# A nanobody against adenine phosphoribosyltransferase

Target, adenine phosphoribosyltransferase from Chromohalobacter salexigens: MSIYGDYIKSVIRTVPDWPQPGVNFRDITPVLQNSAAFRKLIDSFVHRYQELNLDAIAAIDARGFIIGAPVAYELGCSFVPVRKKGKLPFKTISETYTLEYGASTVELHSDAFREGDRILVMDDLIATGGTMLAAASLIQRSGGQVVETATIIDLPELGGAQKIRDAGHGVFAVCTFTENE

Starting nanobody: QVQLQESGGGLVQAGGSLRLSCTTSGFTSSVNGASWFRQAPGEEREFVGAINVARDLTDYADSVKGRFTISRDNAKNTFYLQMNSLKTEDTAVYYCAKPLNLVWDGGREIFGYWGQGTQVTVSS

Backbone model:
């Protein structure tokens, strides 16, 4: 957990039984609405990555954009959206990944990276890890090097972070939540 | 390994009743919450209802209120969806899920654990 992780976790609002019974909703809106908290959130990523020579942030649609764009701006690197199929214009490359009950596809622009570009993959949350792994695979197929994957919240009981590590990628999360918190 | 397993689907005539089961296994403690969803061919997955037994809370989609009831068995490892007064538009694959944490906007595939689904077909 980063030096700001306990603080960010304390600002995140937990809304039990929303939007339906049995769900603990971890609402990051209070972090975004508090300028000091939002700055500390972005600084958690900037301080970690400023010496790693990143060429780009690949951020996952749409909540990953909220943190990916400010971080890319502060680091002085480019920003590349990774979106669900059909959301990007122009030429794209895609990766389809299997869910238990179907499949989902993510895309990025075919001209997003040069061979050997150093890429941070960002999303707001890691749960089962499927979307993050698909994004990492897509970046590797594009010739990019995945330096790390990064998120605000990890839900370790769902096993996604471990799945990403087993695939050979690092995982950074600002904070974690378990079901009983 | 954590699993959710649906059963009890089948063919039933309109106006009839059917009870679906969702058996939970591999969890370290009793499961207090479950959700039911359904998906007809060519349609998006639709919320049916949810329960939090620990807080005695239920919620149902408007289309099934008064006809469907969710409960948990005494052994605390099986959730039921009792479906009464079935209509042809209730035909779908029914899925159970263990609800989990959501983060901002609530829209992603982060319900955590899902069953494989069971087919319910309501004939006229």
């Amino acid at each position: 957990m980063s030096i700001y992780g306990d603080y960010i976790k304390s600002v995140i609002r937990t809304v039990p039984d929303w939007p339906q019974p049995g769900v603990n909703f971890r609402d990051i809106t209070p972090v975004l609405q508090n300028s000091a908290a939002f700055r500390k959130l972005i600084d958690s990523f900037v301080h970690r990555y400023q010496e790693l020579n990143l060429d780009a942030i690949a951020a996952i649609d749409a909540r990953g954009f909220i943190i990916g764009a400010p971080v890319a701006y502060e680091l002085g690197c480019s920003f590349v959206p990774v979106r669900k199929k059909g959301k990007l214009p122009f030429k794209t490359i895609s990766e389809t990944y299997t869910l238990e009950y179907g499949a989902s596809t993510v895309e990025l622009h075919s001209d997003a990276f040069r061979e050997g570009d150093r890429i941070l993959v960002m999303d707001d949350l890691i749960a089962t890890g499927g979307t993050m792994l698909a994004a990492a695979s897509l970046i590797q197929r594009s010739g990019g090097q995945v330096v790390e994957t990064a998120t605000i919240i990890d839900l370790p009981e769902l096993g996604g972070a471990q799945k990403i590590r087993d695939a050979g990628h690092g995982v950074f999360a600002v904070c974690t939540f378990t079901e009983n918190e | 390994q954590v699993q959710l397993q649906e059963s009890g689907g089948g063919l039933v005539q309109a106006g009839g009743s059917l009870r679906l089961s969702c058996t939970t296994s591999g969890f370290t403690s009793s499961v207090n919450g479950a959700s039911w969803f359904r998906q007809a061919p060519g349609e998006e997955r639709e919320f049916v209802g949810a329960i939090n037994v620990a807080r005695d809370l239920t919620d149902y989609a408007d289309s099934v209120k008064g006809r469907f009831t969710i409960s948990r068995d005494n052994a605390k490892n099986t959730f039921y969806l009792q479906m009464n007064s079935l209509k042809t538009e209730d035909t779908a694959v029914y899925y159970c899920a263990k609800p989990l944490n959501l983060v901002w906007d609530g829209g992603r595939e982060i319900f955590g654990y899902w069953g494989q689904g069971t087919q319910v077909t309501v004939s006229s």

All structures and effects of sequence changes described here are computed predictions, not measurements.

## The CDR3 and CDR2 loops

N101→D + V103→I, in the binder's CDR3, likely disfavors complex formation, so the starting design remains the reference, the best design so far. There, N101 hydrogen-bonds to target R26 and rests against target L155, while V103 meets target L125. The mutant cannot be placed reliably, so its contacts offer no explanation.

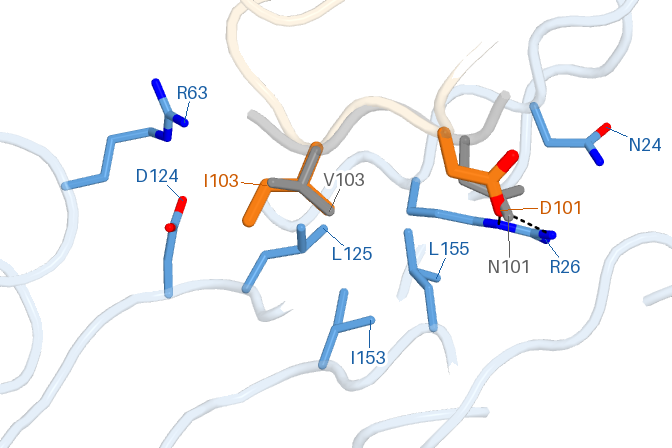
N101→D + V103→I, with old side chains gray, new ones orange, and target residues, including R26, L125 and L155, blue. The close-ups each come from a single predicted structure, whose polar contacts are dashed; the text follows the consensus of the predictions, so the two can differ.

Carrying L57→R + G106→W, the binder is predicted to interact more weakly than the reference. L57 in CDR2 lies against target D17 and P21, while G106 has no lasting contact. Arginine might seem to suit that aspartate, but no dependable binding geometry emerges to show such a pairing.

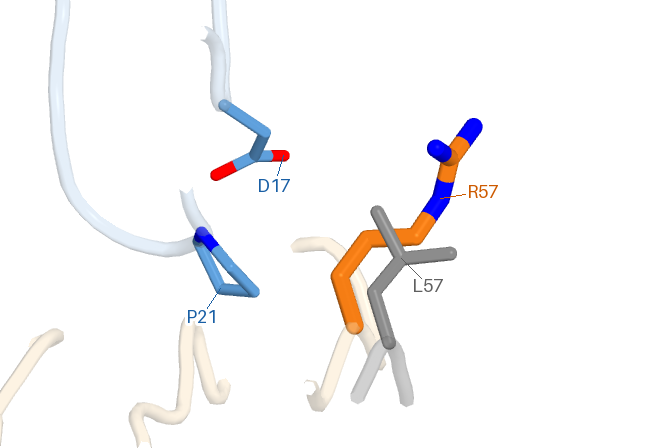
L57→R beside target D17 and P21.

Modelling indicates that I51→W + G112→R weakens the interface. I51 only grazes target P21, as G112 does target L158. Both replacements add bulk and may cause crowding, though the mutant's placement is uncertain.

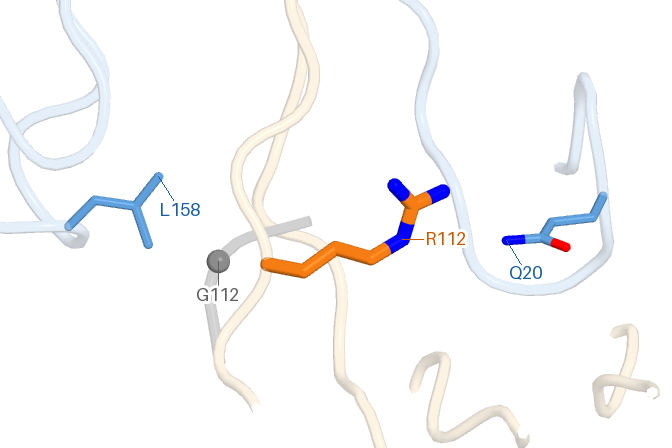
G112→R, overlaid on the reference pose, near target Q20 and L158.

A50→E + I110→M is expected to weaken the complex. A50 sits against target Q20 and P21, whereas I110 has no steady partner. No clear pose results; burying a charge in the space of a methyl group is one possible cause.

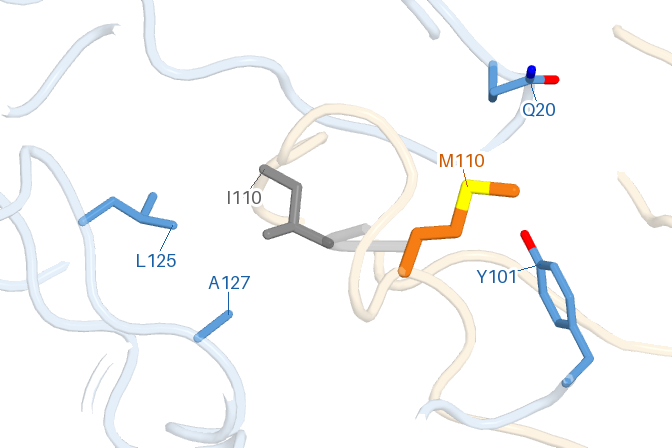
I110→M with target Q20, Y101, L125 and A127.

For N101→D + V103→Y, predicted affinity declines. Whether the contacts with target R26, L155 and L125 survive is unclear, as the pose is unresolved. Aspartate at binder position 101 recurs from the first mutant, but both also enlarge residue 103, so either could be responsible.

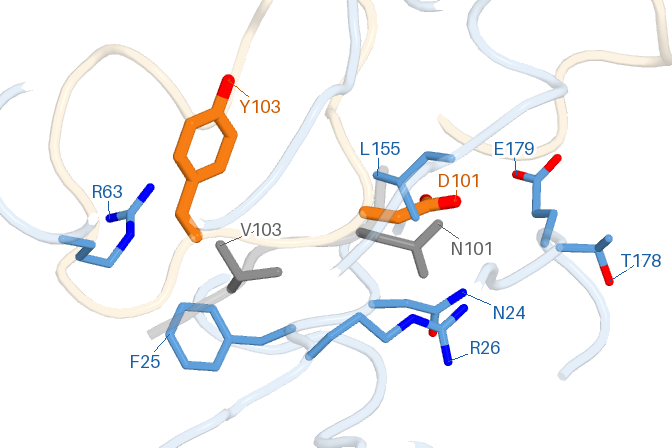
N101→D + V103→Y among target F25, R26, R63 and L155.

## CDR3 along target residues P19 to R26

P99→I + L102→G likely favors complex formation, and this mutant becomes the reference. I99 keeps proline's contact with target V23 but not G22. G102 gives up leucine's packing against target P19 and F25 and its backbone hydrogen bond with target R26, retaining the one with N24. Binder F111 now reaches target L125. Removing a proline and adding a glycine may let the loop settle more comfortably, despite the lost contacts.

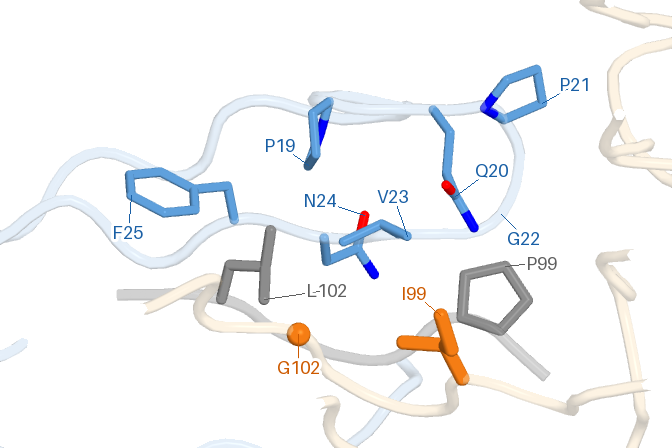
P99→I + L102→G along target P19 to F25.

With V103→S + I110→F, the modelled interaction is stronger than that of the reference, and both replacements are kept. Valine's packing against target R63 and L125 gives way to glancing serine contacts with target F25 and R63. F110 finds a partner that isoleucine lacks, target P19, and aromatic rings generally pair well with proline. Binder W104 gains contact with target I28 and a hydrogen bond to T29, perhaps because its neighbor is smaller, while leaving target P19. Binder N101 moves its hydrogen bond to the backbone of target R26 and parts from L155.

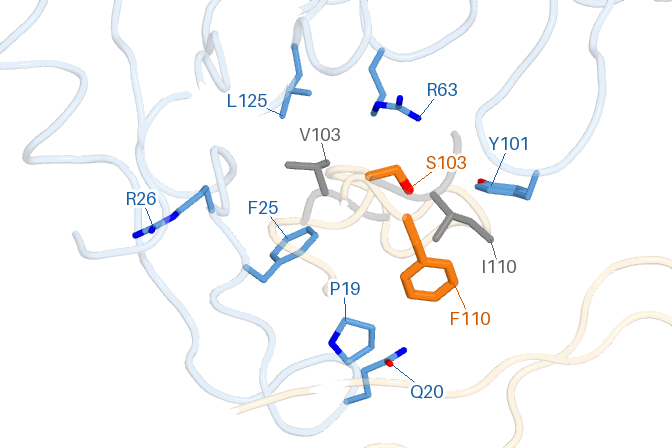
V103→S + I110→F with target P19, F25, R63 and L125.

By prediction, R55→N + L100→F weakens the interface. R55 packs and forms a salt bridge with target D17, where asparagine offers only a hydrogen bond. F100 retains leucine's partners, target L158 and E179. The lost charge pair is the more visible cost, although the larger ring may contribute.

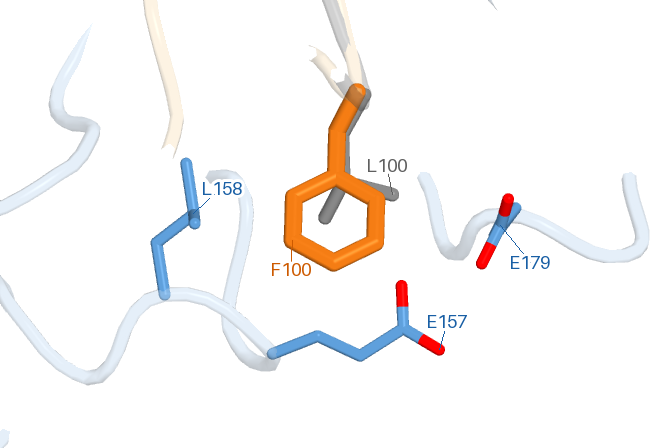
L100→F beside target E157, L158 and E179.

N101→S + G112→A is expected to weaken the complex greatly. Serine loses asparagine's packing and hydrogen bond with target R26, plausibly through lack of reach, and binder W104 loses its bond to target T29. A112, like glycine, only brushes target L158, but it may restrict the loop's backbone.

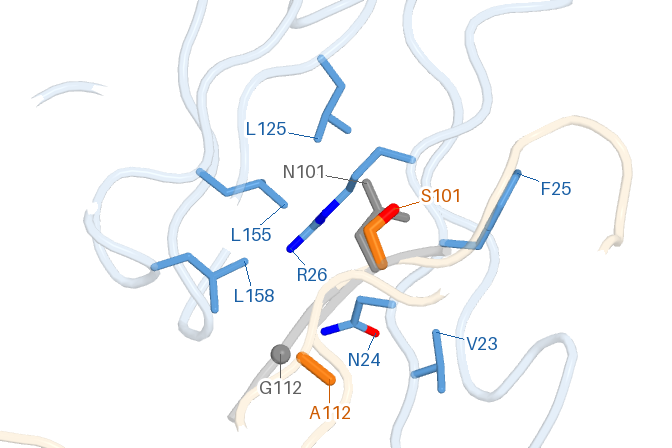
N101→S + G112→A near target R26, L155 and L158.

## The flanks of CDR3

For F27→K + F111→M, computed affinity falls. Binder position 27, in CDR1, has no stable target contact in either form, and M111 meets target L125 and A127 as phenylalanine does. Elsewhere, binder R55 loses packing with target D17, while N101 and S103 gain contacts with target L155 and R63. These mixed changes do not explain the decline.

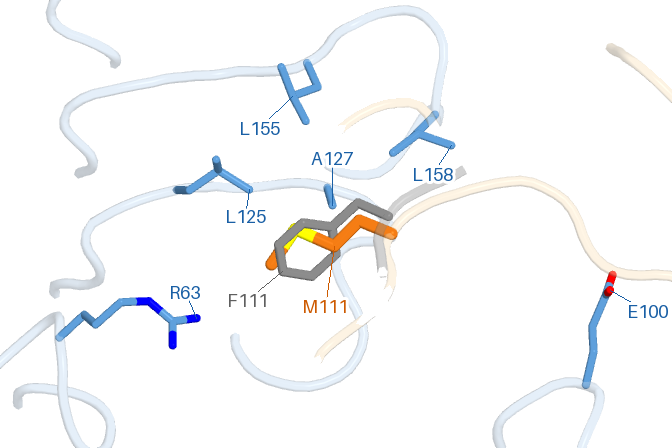
F111→M beside target L125 and A127.

L100→K + F111→V likely disfavors complex formation. Lysine keeps leucine's contact with target L158 but loses E179, forming no salt bridge despite the opposite charges. Residue 111 moves from target L125 and A127 to T128 and L158. The binder shifts, and its S35 and A50 lose their hold on target Q20, suggesting that one or both original hydrophobic residues help set its orientation.

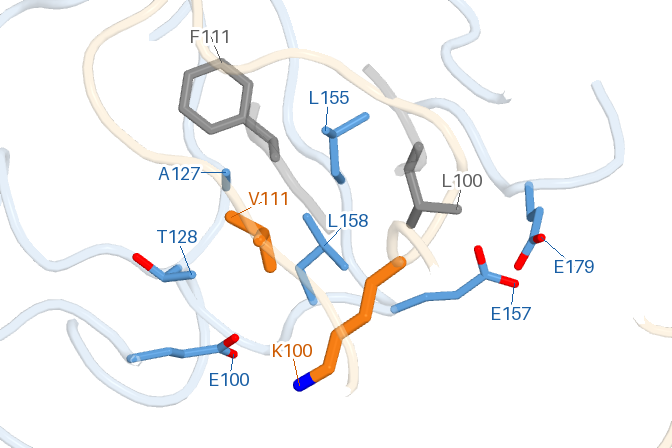
L100→K + F111→V with target A127, T128, L158 and E179.

Carrying D59→V + Y113→N, the binder has a far weaker predicted interaction than the reference. D59 lies against target P21, while Y113 hydrogen-bonds to the backbone of target E157 and leans on L158. Asparagine probably cannot match tyrosine's reach, but no trustworthy pose is available to confirm this.

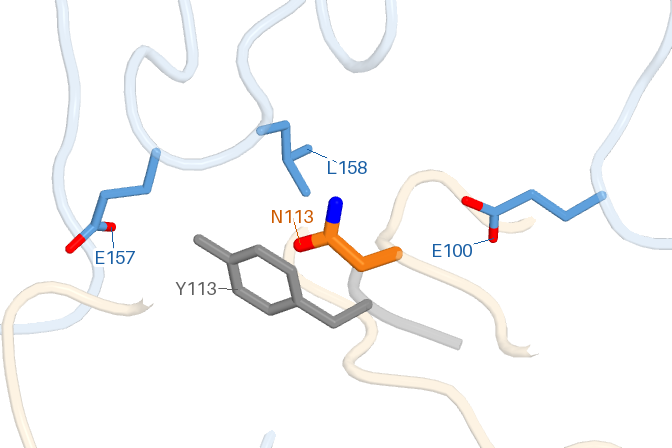
Y113→N near target E100, E157 and L158.

In the model, K98→Y + D105→M severely weakens the interface. In the reference, K98 forms a salt bridge with target E179, and D105 with target R63. Neutral replacements can keep neither pairing, a plausible reason why the mutant finds no well-defined position.

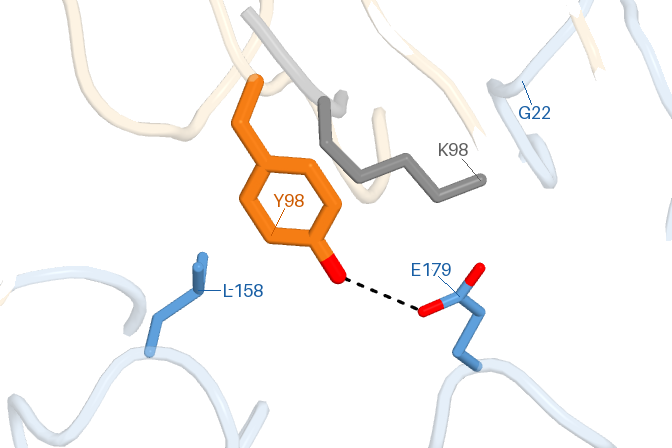
K98→Y with target G22, L158 and E179.

## The CDR3 tip and its supports

N101→V + S103→R is expected to weaken the complex. Valine touches target L155, but its side chain cannot keep the hydrogen bond to target R26. Unlike the lightly engaged serine, R103 forms salt bridges with target D123 and D124, yet it also approaches the positive target R63. Binder W104 trades target I28, T29 and L32 for W18 and P19. The new salt bridges apparently fail to repay these disturbances.

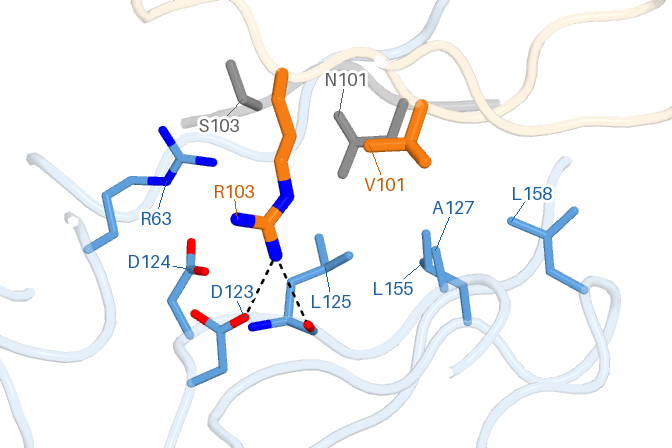
N101→V + S103→R among target R63, D123, D124 and L155.

For N101→Q + E109→D, predicted affinity improves, and the mutant becomes the reference. Glutamine preserves the packing and backbone hydrogen bond with target R26, and extends to target F25 and L155. Binder W104 also gains target F25. The shorter D109 loses glutamate's salt bridge with target R63 and merely skims K84. Added packing may outweigh that loss, though neither replacement is tested alone.

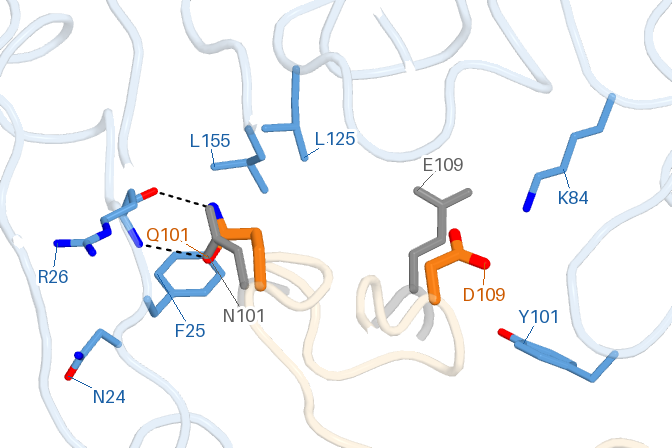
N101→Q + E109→D with target F25, R26, K84 and L155.

L100→V + R108→L likely disfavors complex formation strongly. The shorter valine keeps target L158 but no longer reaches target E179, against which binder K98 also stops packing. R108 has only a marginal contact with target Y101, and leucine has no persistent one. Looser packing and the lost positive charge are both possible causes.

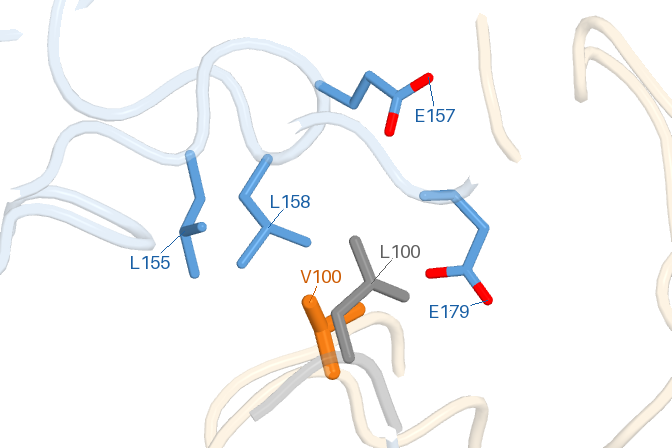
L100→V beside target L155, L158 and E179.

With I99→P + R108→L, the computed interaction is far weaker than that of the reference. Proline keeps target V23 and regains G22, and residue 108 stays at the fringe of target Y101. However, the binder shifts: K98 loses its hydrogen bond to the target G22 backbone and its packing with E179, and F111 leaves target L125. Proline's rigidity may be responsible, but R108→L is shared with the previous mutant, so arginine may matter more than its contacts suggest.

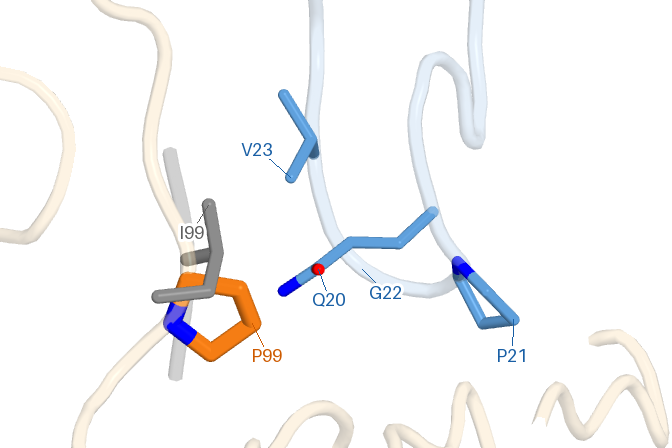
I99→P along target Q20 to V23.

Modelling indicates that W104→S + G107→L greatly weakens the interface. W104 nestles among target F25, I28, L32, R63 and I66, whereas serine scarcely reaches R63. Binder position 107 has no regular contact before or after. The pose moves, again loosening binder K98 and F111. Emptying a largely hydrophobic pocket is the likeliest cause, although losing glycine may also strain the loop.

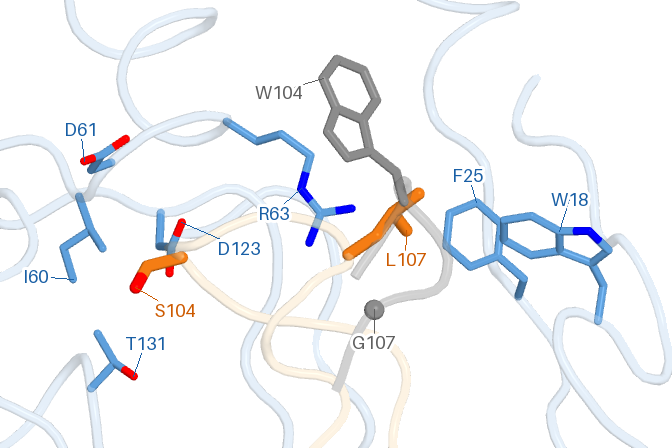
W104→S + G107→L, with the reference overlaid on the new pose, near target W18, F25 and R63.

## The interface as a whole

The best design carries P99→I + N101→Q + L102→G + V103→S + E109→D + I110→F. Its predicted binding is far better than that of the starting design, with moderate confidence in the modelled interface.

Final nanobody: QVQLQESGGGLVQAGGSLRLSCTTSGFTSSVNGASWFRQAPGEEREFVGAINVARDLTDYADSVKGRFTISRDNAKNTFYLQMNSLKTEDTAVYYCAKILQGSWDGGRDFFGYWGQGTQVTVSS

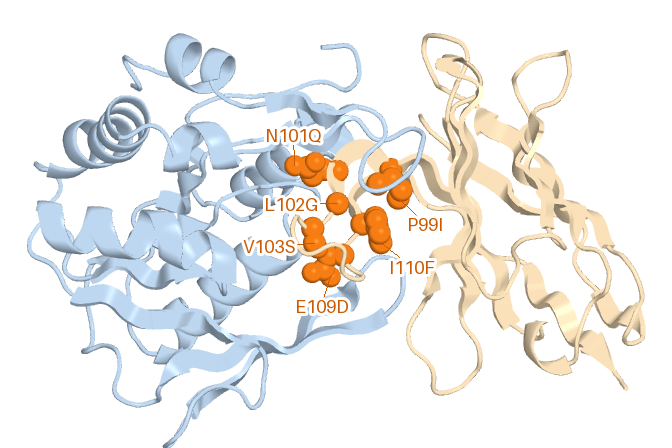
The final complex, with the target pale blue, the binder pale orange, and side chains that differ from the start as orange spheres.

Because all replacements come in pairs, preferences at single positions are inferences. The predictions favor a CDR3 with a large aromatic residue, W104, in the pocket lined by target F25, I28, L32 and I66. Around it, they favor hydrophobic packing: I99 on target V23, L100 and Y113 on target L158, F110 on target P19, and F111 on target L125 and A127. Binder position 101 appears to suit an amide long enough both to bond with the backbone of target R26 and to pack nearby, followed by small residues at 102 and 103.

The favored designs also keep the salt bridges from R55 to target D17 and from K98 to target E179, along with nonpolar A50 and L57 against target P21. The predictions argue against neutralizing those charges, enlarging residue 103, shrinking the hydrophobic anchors, or assuming that lightly engaged binder residues such as R108 and G112 are free to change.